Mutating a nanobody against a bacterial lyase family enzyme

The target is a bacterial catechol 2,3-dioxygenase-like lactoylglutathione lyase family enzyme.

Target sequence: MAPQVSALDHLVLTVSDPEASVAFYTRVLGMRAERFLPADGTTRTALLFGAQKINLHVAGSEFAPHARAPRPGSADLCFLSPAPLSDWRAHLGALGVAVEEGPVPRTGATGPILSIYVRDPDGNLIEIANPAP

Starting nanobody, numbered sequentially rather than by an antibody scheme: EVQLVESGGGLVQPGGSLRLSCAASGFTSRILAMAWFRQAPGKEREFVAESFYLYRPIYGASVVGRFTMSRDDSKNTVYLQMNSLRAEDTAVYYCAAESFGYLGPSYRYWGQGTLVTVSS

This is the structural model for those sequences.
């Protein structure tokens, strides 16, 4: 049998303001952040959620090896949540985060989803989705 | 060396107002969040309000609409304006903070508290 991958373990997001990104992904999306100070003196940050993580690179200070053309704001990301979108809209409203679009039906990896969209600090498109019954 | 110092507590009649302050010093990283908690005698500590970097403050259900949190970034100070005070607001009020230097699941830094007593 040919080898195959089984899951996305992590991705790297290139950001212009890591403190703003950490604030968004932790307070708004409910992720947890960890910071590391490696021997080269650069700050490294991971955002943890479920069984996955996002590693942050600061634009212009990316750690090698990295994407050929790393750019802030170039990602579209969809996150699943068991919390109803009505709870998400109330949460986002309390924090002052605009919902750019939705709820709208979309096709997810395992079936239909219902989605709303917001922007992170770099303008990445962030989809928050419930699995549809 | 990190210090949070609360002030502004005191005795006030029901329906009255108080303004609490929490001054932060000794942080070497940007402060991610500052929050107020309170603890009445014999009760568990209760969340009151949080000011999170770049986002609107949020409030505990028991105080929403009566308390307002604000922040003066030039002084690293947060304020809690407490209006329409009730006897059940009597508690020691604690300031707590979390910085970008360590991003754990709970607040790392706490002040010593300031007493608010609401009674006739």
């Amino acid at each position: 049998m040919a080898p195959q991958v089984s899951a996305l373990d992590h991705l790297v997001l290139t950001v212009s303001d890591p403190e703003a990104s950490v604030a968004f992904y932790t307070r708004v999306l409910g992720m947890r952040a960890e910071r590391f100070l490696p021997a080269d003196g650069t700050t490294r940050t991971a955002l943890l959620f479920g069984a996955q993580k996002i590693n942050l690179h600061v634009a212009g200070s990316e750690f090698a090896p990295h994407a050929r053309a790393p750019r802030p704001g170039s990602a579209d990301l969809c996150f699943l949540s068991p919390a109803p979108l009505s709870d998400w809209r109330a949460h986002l409203g309390a924090l002052g985060v605009a919902v750019e679009e939705g709820p709208v039906p979309r096709t997810g990896a395992t079936g239909p989803i219902l989605s709303i969209y917001v922007r992170d600090p770099d303008g990445n498109l962030i989809e928050i989705a419930n699995p549809a019954p | 060396e990190v210090q949070l110092v609360e002030s502004g507590g005191g005795l006030v009649q029901p329906g009255g107002s108080l303004r609490l302050s929490c001054a932060a010093s000794g942080f070497t990283s940007r402060i991610l969040a500052m929050a107020w908690f309170r603890q009445a005698p014999g009760k568990e500590r209760e969340f009151v309000a949080e000011s999170f970097y770049l986002y609107r403050p949020i409030y505990g259900a028991s105080v929403v609409g009566r308390f307002t949190m604000s922040r003066d970034d030039s002084k690293n100070t947060v304020y809690l304006q407490m209006n329409s005070l009730r006897a059940e607001d009597t508690a020691v009020y604690y300031c707590a903070a979390e910085s970008f230097g360590y991003l754990g699941p709970s607040y790392r830094y706490w002040g010593q508290g300031t007493l608010v007593t609401v009674s006739s």

All structures and binding outcomes here are computer predictions, not measurements.

1. What does p.Pro105Val + p.Ser106Arg, in the binder's CDR3, do to the starting design? Result: Predicted affinity is higher, and this variant becomes the baseline for the next comparison. Neither position has a steady target contact before or after, but neighboring binder Gly104 gains a backbone-to-backbone hydrogen bond with target Ala33, in a strand. Removing proline's constraint may let the loop settle against that strand, although the two mutations are not tested separately.

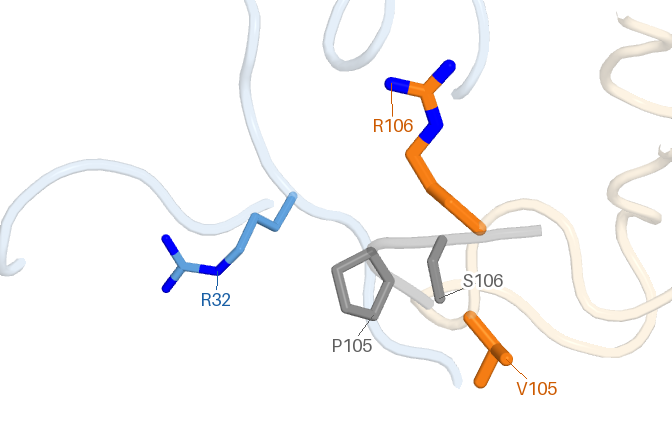
The p.Pro105Val + p.Ser106Arg sites with target Arg32; in close-ups, old side chains are gray, new ones orange and target residues blue. Each close-up shows one of several predicted models, with close polar atoms joined by dashes; the text goes by what most predictions agree on, which may be fewer bonds.

2. How does p.Tyr53Arg + p.Leu54Met, in CDR2, compare with the baseline? Result: It is predicted to bind far more weakly and is discarded. In the baseline, binder Tyr53 and Leu54 rest against target Glu19 and Ala20, respectively, on a helix. The variant cannot be placed reliably on the target. Arginine could in principle pair with the glutamate, so the fit of the original side chains may matter more than an added charge.

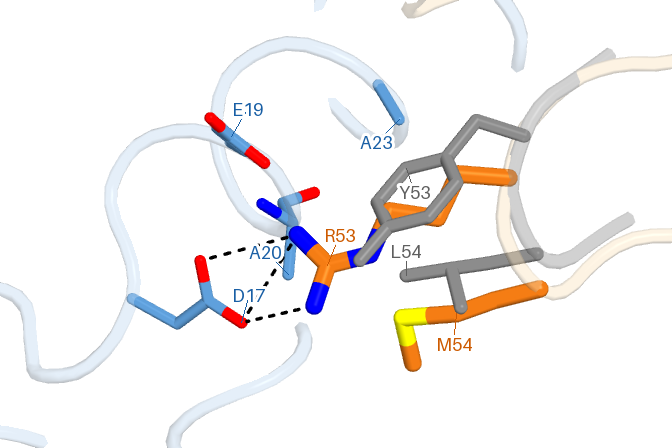
The p.Tyr53Arg + p.Leu54Met sites with target Asp17, Glu19, Ala20 and Ala23.

3. What follows from p.Arg56Met + p.Ile58Trp, further along CDR2? Result: The pair is strongly disfavored by the calculation, so the baseline stands. Binder Arg56 ordinarily lies against target Leu95 and Gly96 and hydrogen-bonds to the backbone of Gly93 and Leu95, while binder Ile58 touches target Arg27 and Leu95. No dependable complex emerges for the variant. Losing arginine's polar group, adding tryptophan's bulk, or both could be responsible.

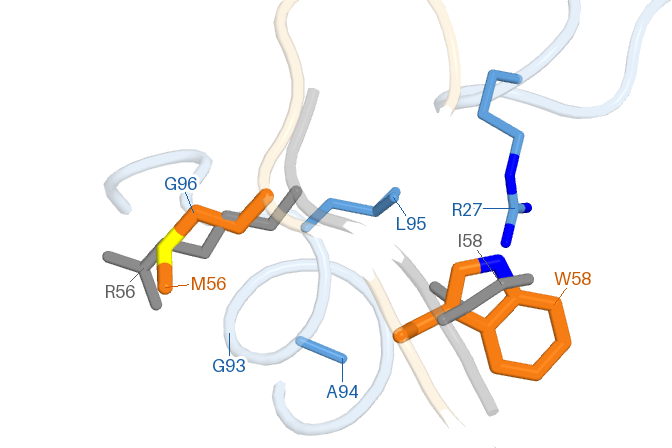
The p.Arg56Met + p.Ile58Trp sites with target Arg27, Gly93, Ala94, Leu95 and Gly96.

4. How does p.Phe52Thr + p.Tyr102Asn, replacing aromatic residues in CDR2 and CDR3, fare? Result: It comes out ahead in the prediction, and both mutations are kept. Binder Phe52 contacts target Ala23 and Arg27, whereas Thr52 meets only Arg27. Binder position 102 has no persistent contact in either form. A smaller, polar residue may suit the space beside the target arginine, but the gain cannot be assigned to either mutation alone.

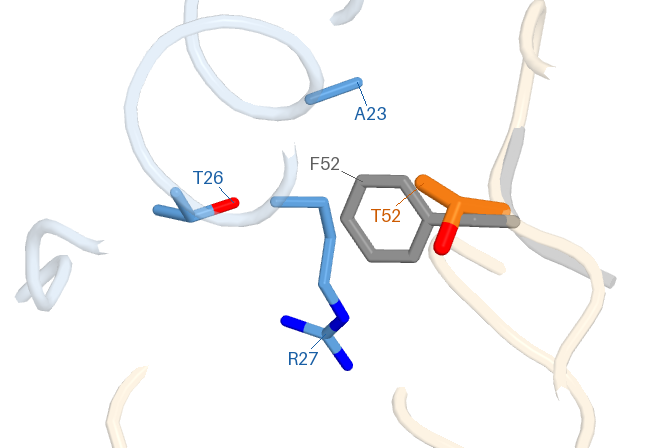
The p.Phe52Thr site with target Ala23, Thr26 and Arg27.

5. What is the effect of p.Leu32Phe + p.Leu103Phe, in CDR1 and CDR3? Result: Predicted affinity is much lower, and both leucines stay. In the baseline, binder Leu32 sits on target Ala23, and binder Leu103 lies against target Val22, Ala33 and Arg35, where helix meets strand. The variant has no trustworthy docked arrangement. Phenylalanine preserves hydrophobicity, which suggests a problem of size or shape at one or both sites.

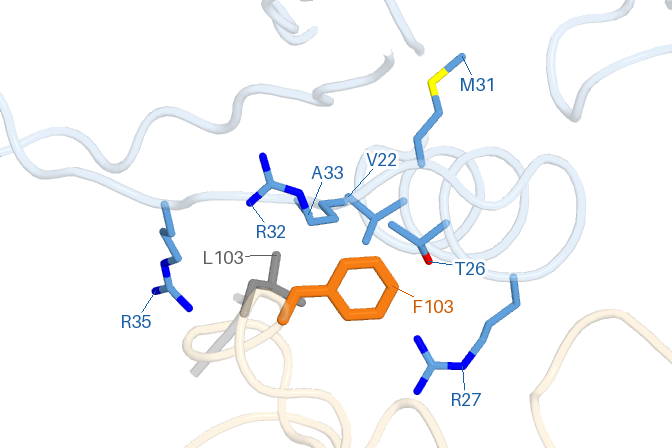
The p.Leu103Phe site, overlaid on the baseline pose, with target residues including Val22, Ala33 and Arg35.

6. Does p.Glu50Tyr, in CDR2, help or hurt? Result: It is computed to be highly unfavorable and is dropped. Binder Glu50 lies against target Arg27 and forms a salt bridge with it. Tyrosine is larger and uncharged, so it cannot replace that pairing. The variant's placement is uncertain, but the missing negative charge is a likely cause.

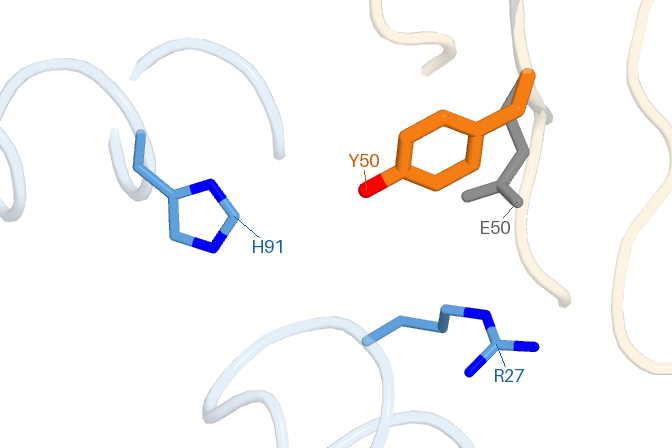
The p.Glu50Tyr site with target Arg27 and His91.

7. Where does p.Phe100Ile, in CDR3, leave the design? Result: It falls far behind in the prediction, and the baseline is unchanged. Binder Phe100 covers target Glu19 and Val22 and makes a backbone hydrogen bond to target Arg35. With isoleucine, no convincing binding mode is found. A shorter, branched side chain probably cannot reproduce the broad contact of a flat ring.

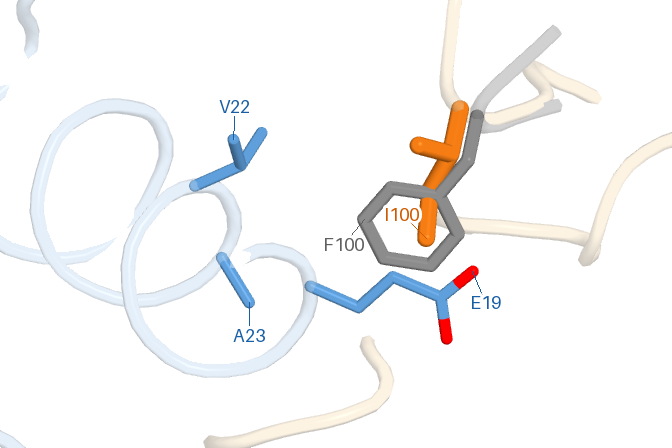
The p.Phe100Ile site, overlaid on the baseline pose, with target Glu19, Val22 and Ala23.

8. What happens with p.Thr52Tyr, which returns a ring to this CDR2 position? Result: The variant is predicted to bind more weakly, so Thr52 stays. Tyrosine keeps the contact with target Arg27, adds one with Ala23 and hydrogen-bonds to Thr26. Elsewhere, however, binder Glu98 loses its salt bridge to target Arg27, binder Arg106 is no longer near that like charge, and binder Ile58 shifts from target Leu95 to Arg27. The ring appears to rearrange its surroundings at a cost that outweighs its own new contacts.

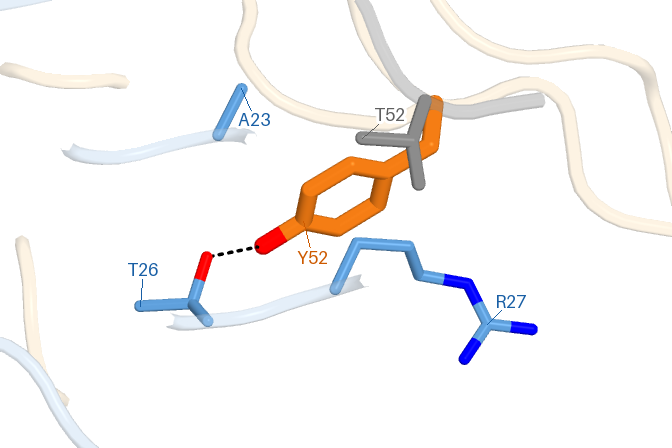
The p.Thr52Tyr site with target Ala23, Thr26 and Arg27.

9. How does the calculation treat p.Leu103Met, in CDR3? Result: It is heavily disfavored and is not retained. Binder Leu103 fits against target Val22, Ala33 and Arg35, while the methionine variant cannot be positioned with confidence. Methionine is similarly nonpolar but unbranched and more flexible, so this site seems to depend on leucine's particular shape.

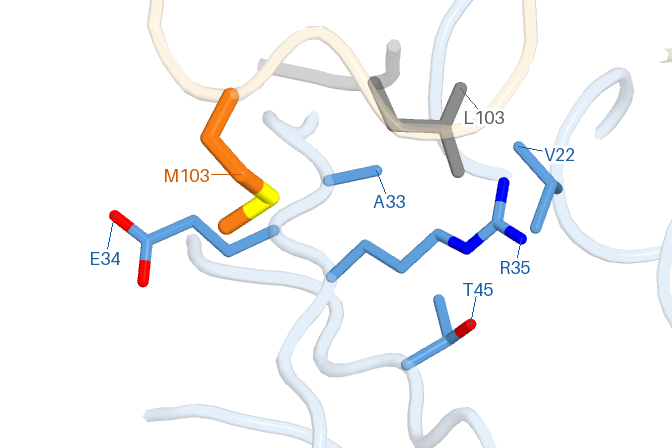
The p.Leu103Met site, overlaid on the baseline pose, with target Val22, Ala33, Glu34, Arg35 and Thr45.

10. What does the CDR1 mutation p.Leu32Phe do on its own? Result: Predicted affinity is far lower, and leucine remains. No reliable complex is obtained, but binder Leu32 normally meets target Ala23, where a rigid ring may crowd the helix. This mutation suffices for a large predicted loss, so variant 5 cannot tell us what p.Leu103Phe does alone.

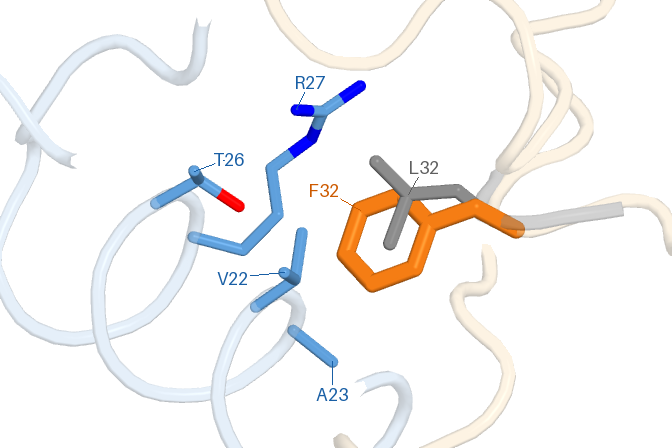
The p.Leu32Phe site, overlaid on the baseline pose, with target Val22, Ala23, Thr26 and Arg27.

11. What comes of p.Ile58Leu, an exchange of isomers in CDR2? Result: It is predicted to bind much more weakly and is set aside. In this baseline, binder Ile58 leans on target Leu95 at the end of a helix. The variant's position on the target is unresolved. Moving the side chain's branch point might alter packing or local backbone preference, but the contacts do not explain so large an effect.

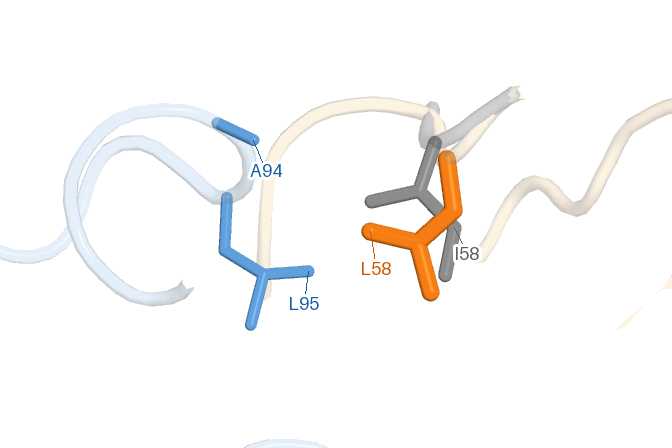
The p.Ile58Leu site, overlaid on the baseline pose, with target Ala94 and Leu95.

12. How does the CDR3 pair p.Glu98Tyr + p.Gly101Thr perform? Result: It comes out far behind in the prediction, and neither mutation is kept. Binder Glu98 supplies a salt bridge to target Arg27, while binder Gly101 only grazes target Arg35. The variant yields no credible bound structure. Losing the acid is a plausible cause, echoing p.Glu50Tyr, though threonine may contribute too.

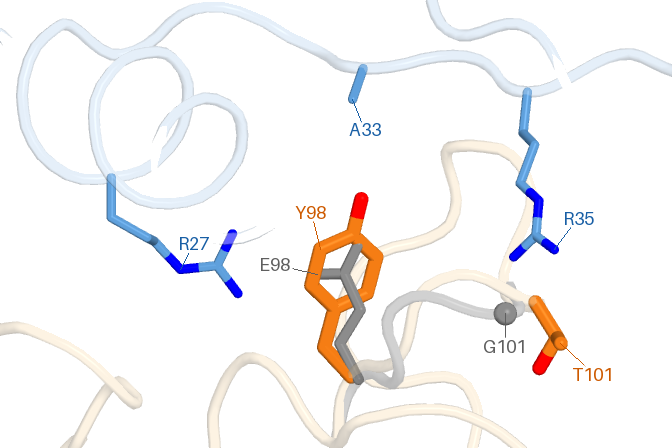
The p.Glu98Tyr + p.Gly101Thr sites, overlaid on the baseline pose, with target Arg27, Ala33 and Arg35.

13. Does p.Gly101Glu, in CDR3, help or hurt? Result: It is predicted to bind more tightly and joins the baseline. The glancing contact of binder Gly101 with target Arg35 gives way to a glutamate with no steady target partner, so direct contacts do not explain the gain. Longer-range attraction to that arginine or a change in loop flexibility is possible, but no salt bridge is seen.

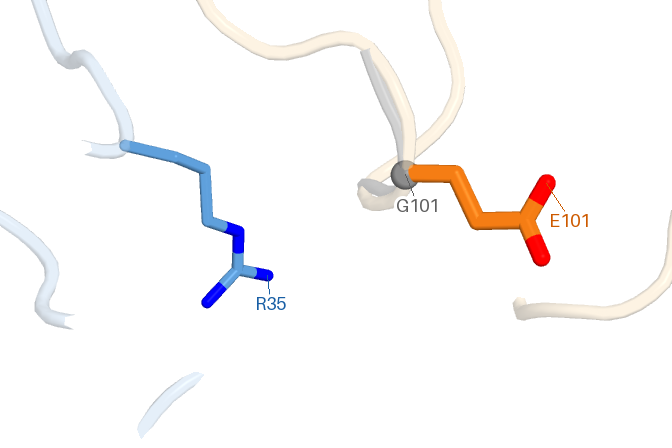
The p.Gly101Glu site with target Arg35.

14. What is the outcome of p.Phe100His + p.Leu103His, also in CDR3? Result: The pair is computed to be very unfavorable, leaving the baseline as it is. Binder Phe100 and Leu103 both touch target Val22, and reach target Glu19 and Ala33, respectively. The histidine variant has no well-defined placement. Polar rings are probably a poor match for this largely nonpolar patch, although their separate effects are unknown.

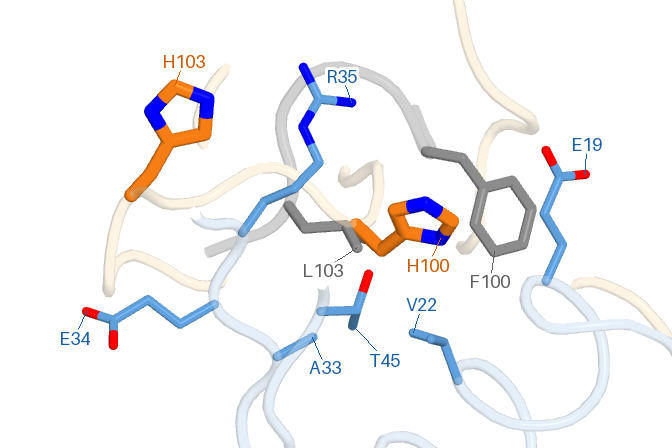
The p.Phe100His + p.Leu103His sites with target Glu19, Val22, Ala33, Glu34, Arg35 and Thr45.

15. How does p.Ala33Asn + p.Phe100Trp, in the binder's CDR1 and CDR3, compare? Result: Predicted affinity is much lower, and the pair is discarded. Binder Asn33 presses on target Arg27, which alanine scarcely reaches. Binder Trp100 still covers target Glu19 and Val22 and adds packing with Pro18 and Arg35, but the backbone hydrogen bond to Arg35 disappears. Binder Glu50 also loses its packing and salt bridge with target Arg27. Meanwhile, binder Thr52 gains target Ala23, and binder Arg56 replaces Ile58 against target Ala94. The added packing apparently fails to repay the lost polar bonds, though neither mutation can be blamed alone.

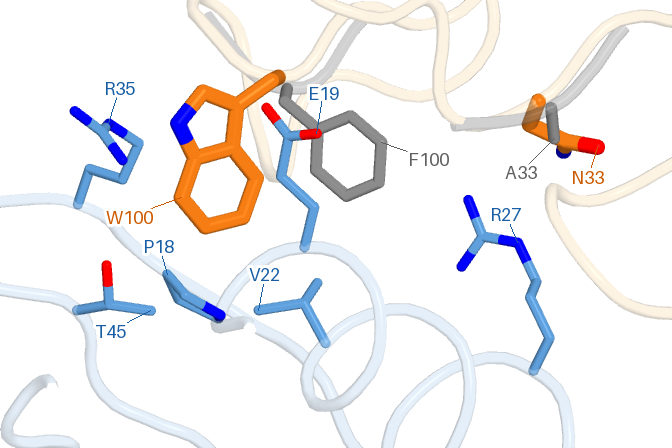
The p.Ala33Asn + p.Phe100Trp sites with target Pro18, Glu19, Val22, Arg27, Arg35 and Thr45.

16. What does p.Arg56Gly do in CDR2? Result: It is strongly disfavored by the calculation, and arginine stays. Binder Arg56 rests on target Leu95 and Gly96 and shares a backbone-to-backbone hydrogen bond with Leu95. Glycine merely brushes target Ala94 and Leu95, and the bond is gone. Since glycine has the backbone atoms needed for that bond, the side chain probably helps hold them in place.

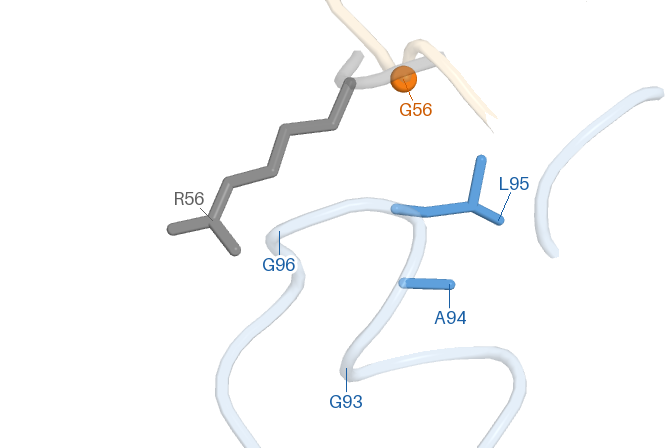
The p.Arg56Gly site with target Gly93, Ala94, Leu95 and Gly96.

The best design is variant 13, which carries p.Phe52Thr + p.Gly101Glu + p.Tyr102Asn + p.Pro105Val + p.Ser106Arg. Its predicted affinity is far higher than that of the starting nanobody, and its interface is modelled with confidence.

Final sequence: EVQLVESGGGLVQPGGSLRLSCAASGFTSRILAMAWFRQAPGKEREFVAESTYLYRPIYGASVVGRFTMSRDDSKNTVYLQMNSLRAEDTAVYYCAAESFENLGVRYRYWGQGTLVTVSS

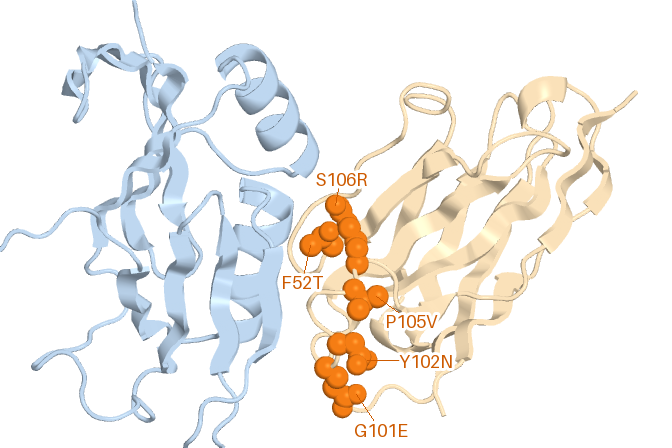
The whole final complex, with the target pale blue, the binder pale orange and side chains that differ from the start as orange spheres.

For this target, the predictions favor a binder that meets target Arg27 with acids, here Glu50 and Glu98. Small neighbors, binder Ala33 and Thr52, seem to leave room for those salt bridges. Along the same target helix, binder Arg30 pairs with target Glu19, while binder Leu32, Tyr53 and Leu54 together cover target Glu19, Ala20 and Ala23. Binder Tyr55 spans from that helix to target Leu95 and Val97, although neither it nor Arg30 is tested by mutation.

Around target Leu95, the calculation prefers a long arginine at binder position 56 and a beta-branched isoleucine at 58. Near target Val22 and the adjoining strand, it prefers phenylalanine's nonpolar ring at binder position 100 and leucine at 103, with backbone hydrogen bonds from binder Phe100 and Gly104 to target Arg35 and Ala33, respectively.

The predictions argue against replacing the salt-bridging acids, putting bulky rings at binder positions 32 or 52, or treating hydrophobic side chains as interchangeable. They favor preserving the established polar bonds and close fit while varying nearby residues: every variant that comes out ahead includes a mutation at a CDR3 position that had little or no target contact.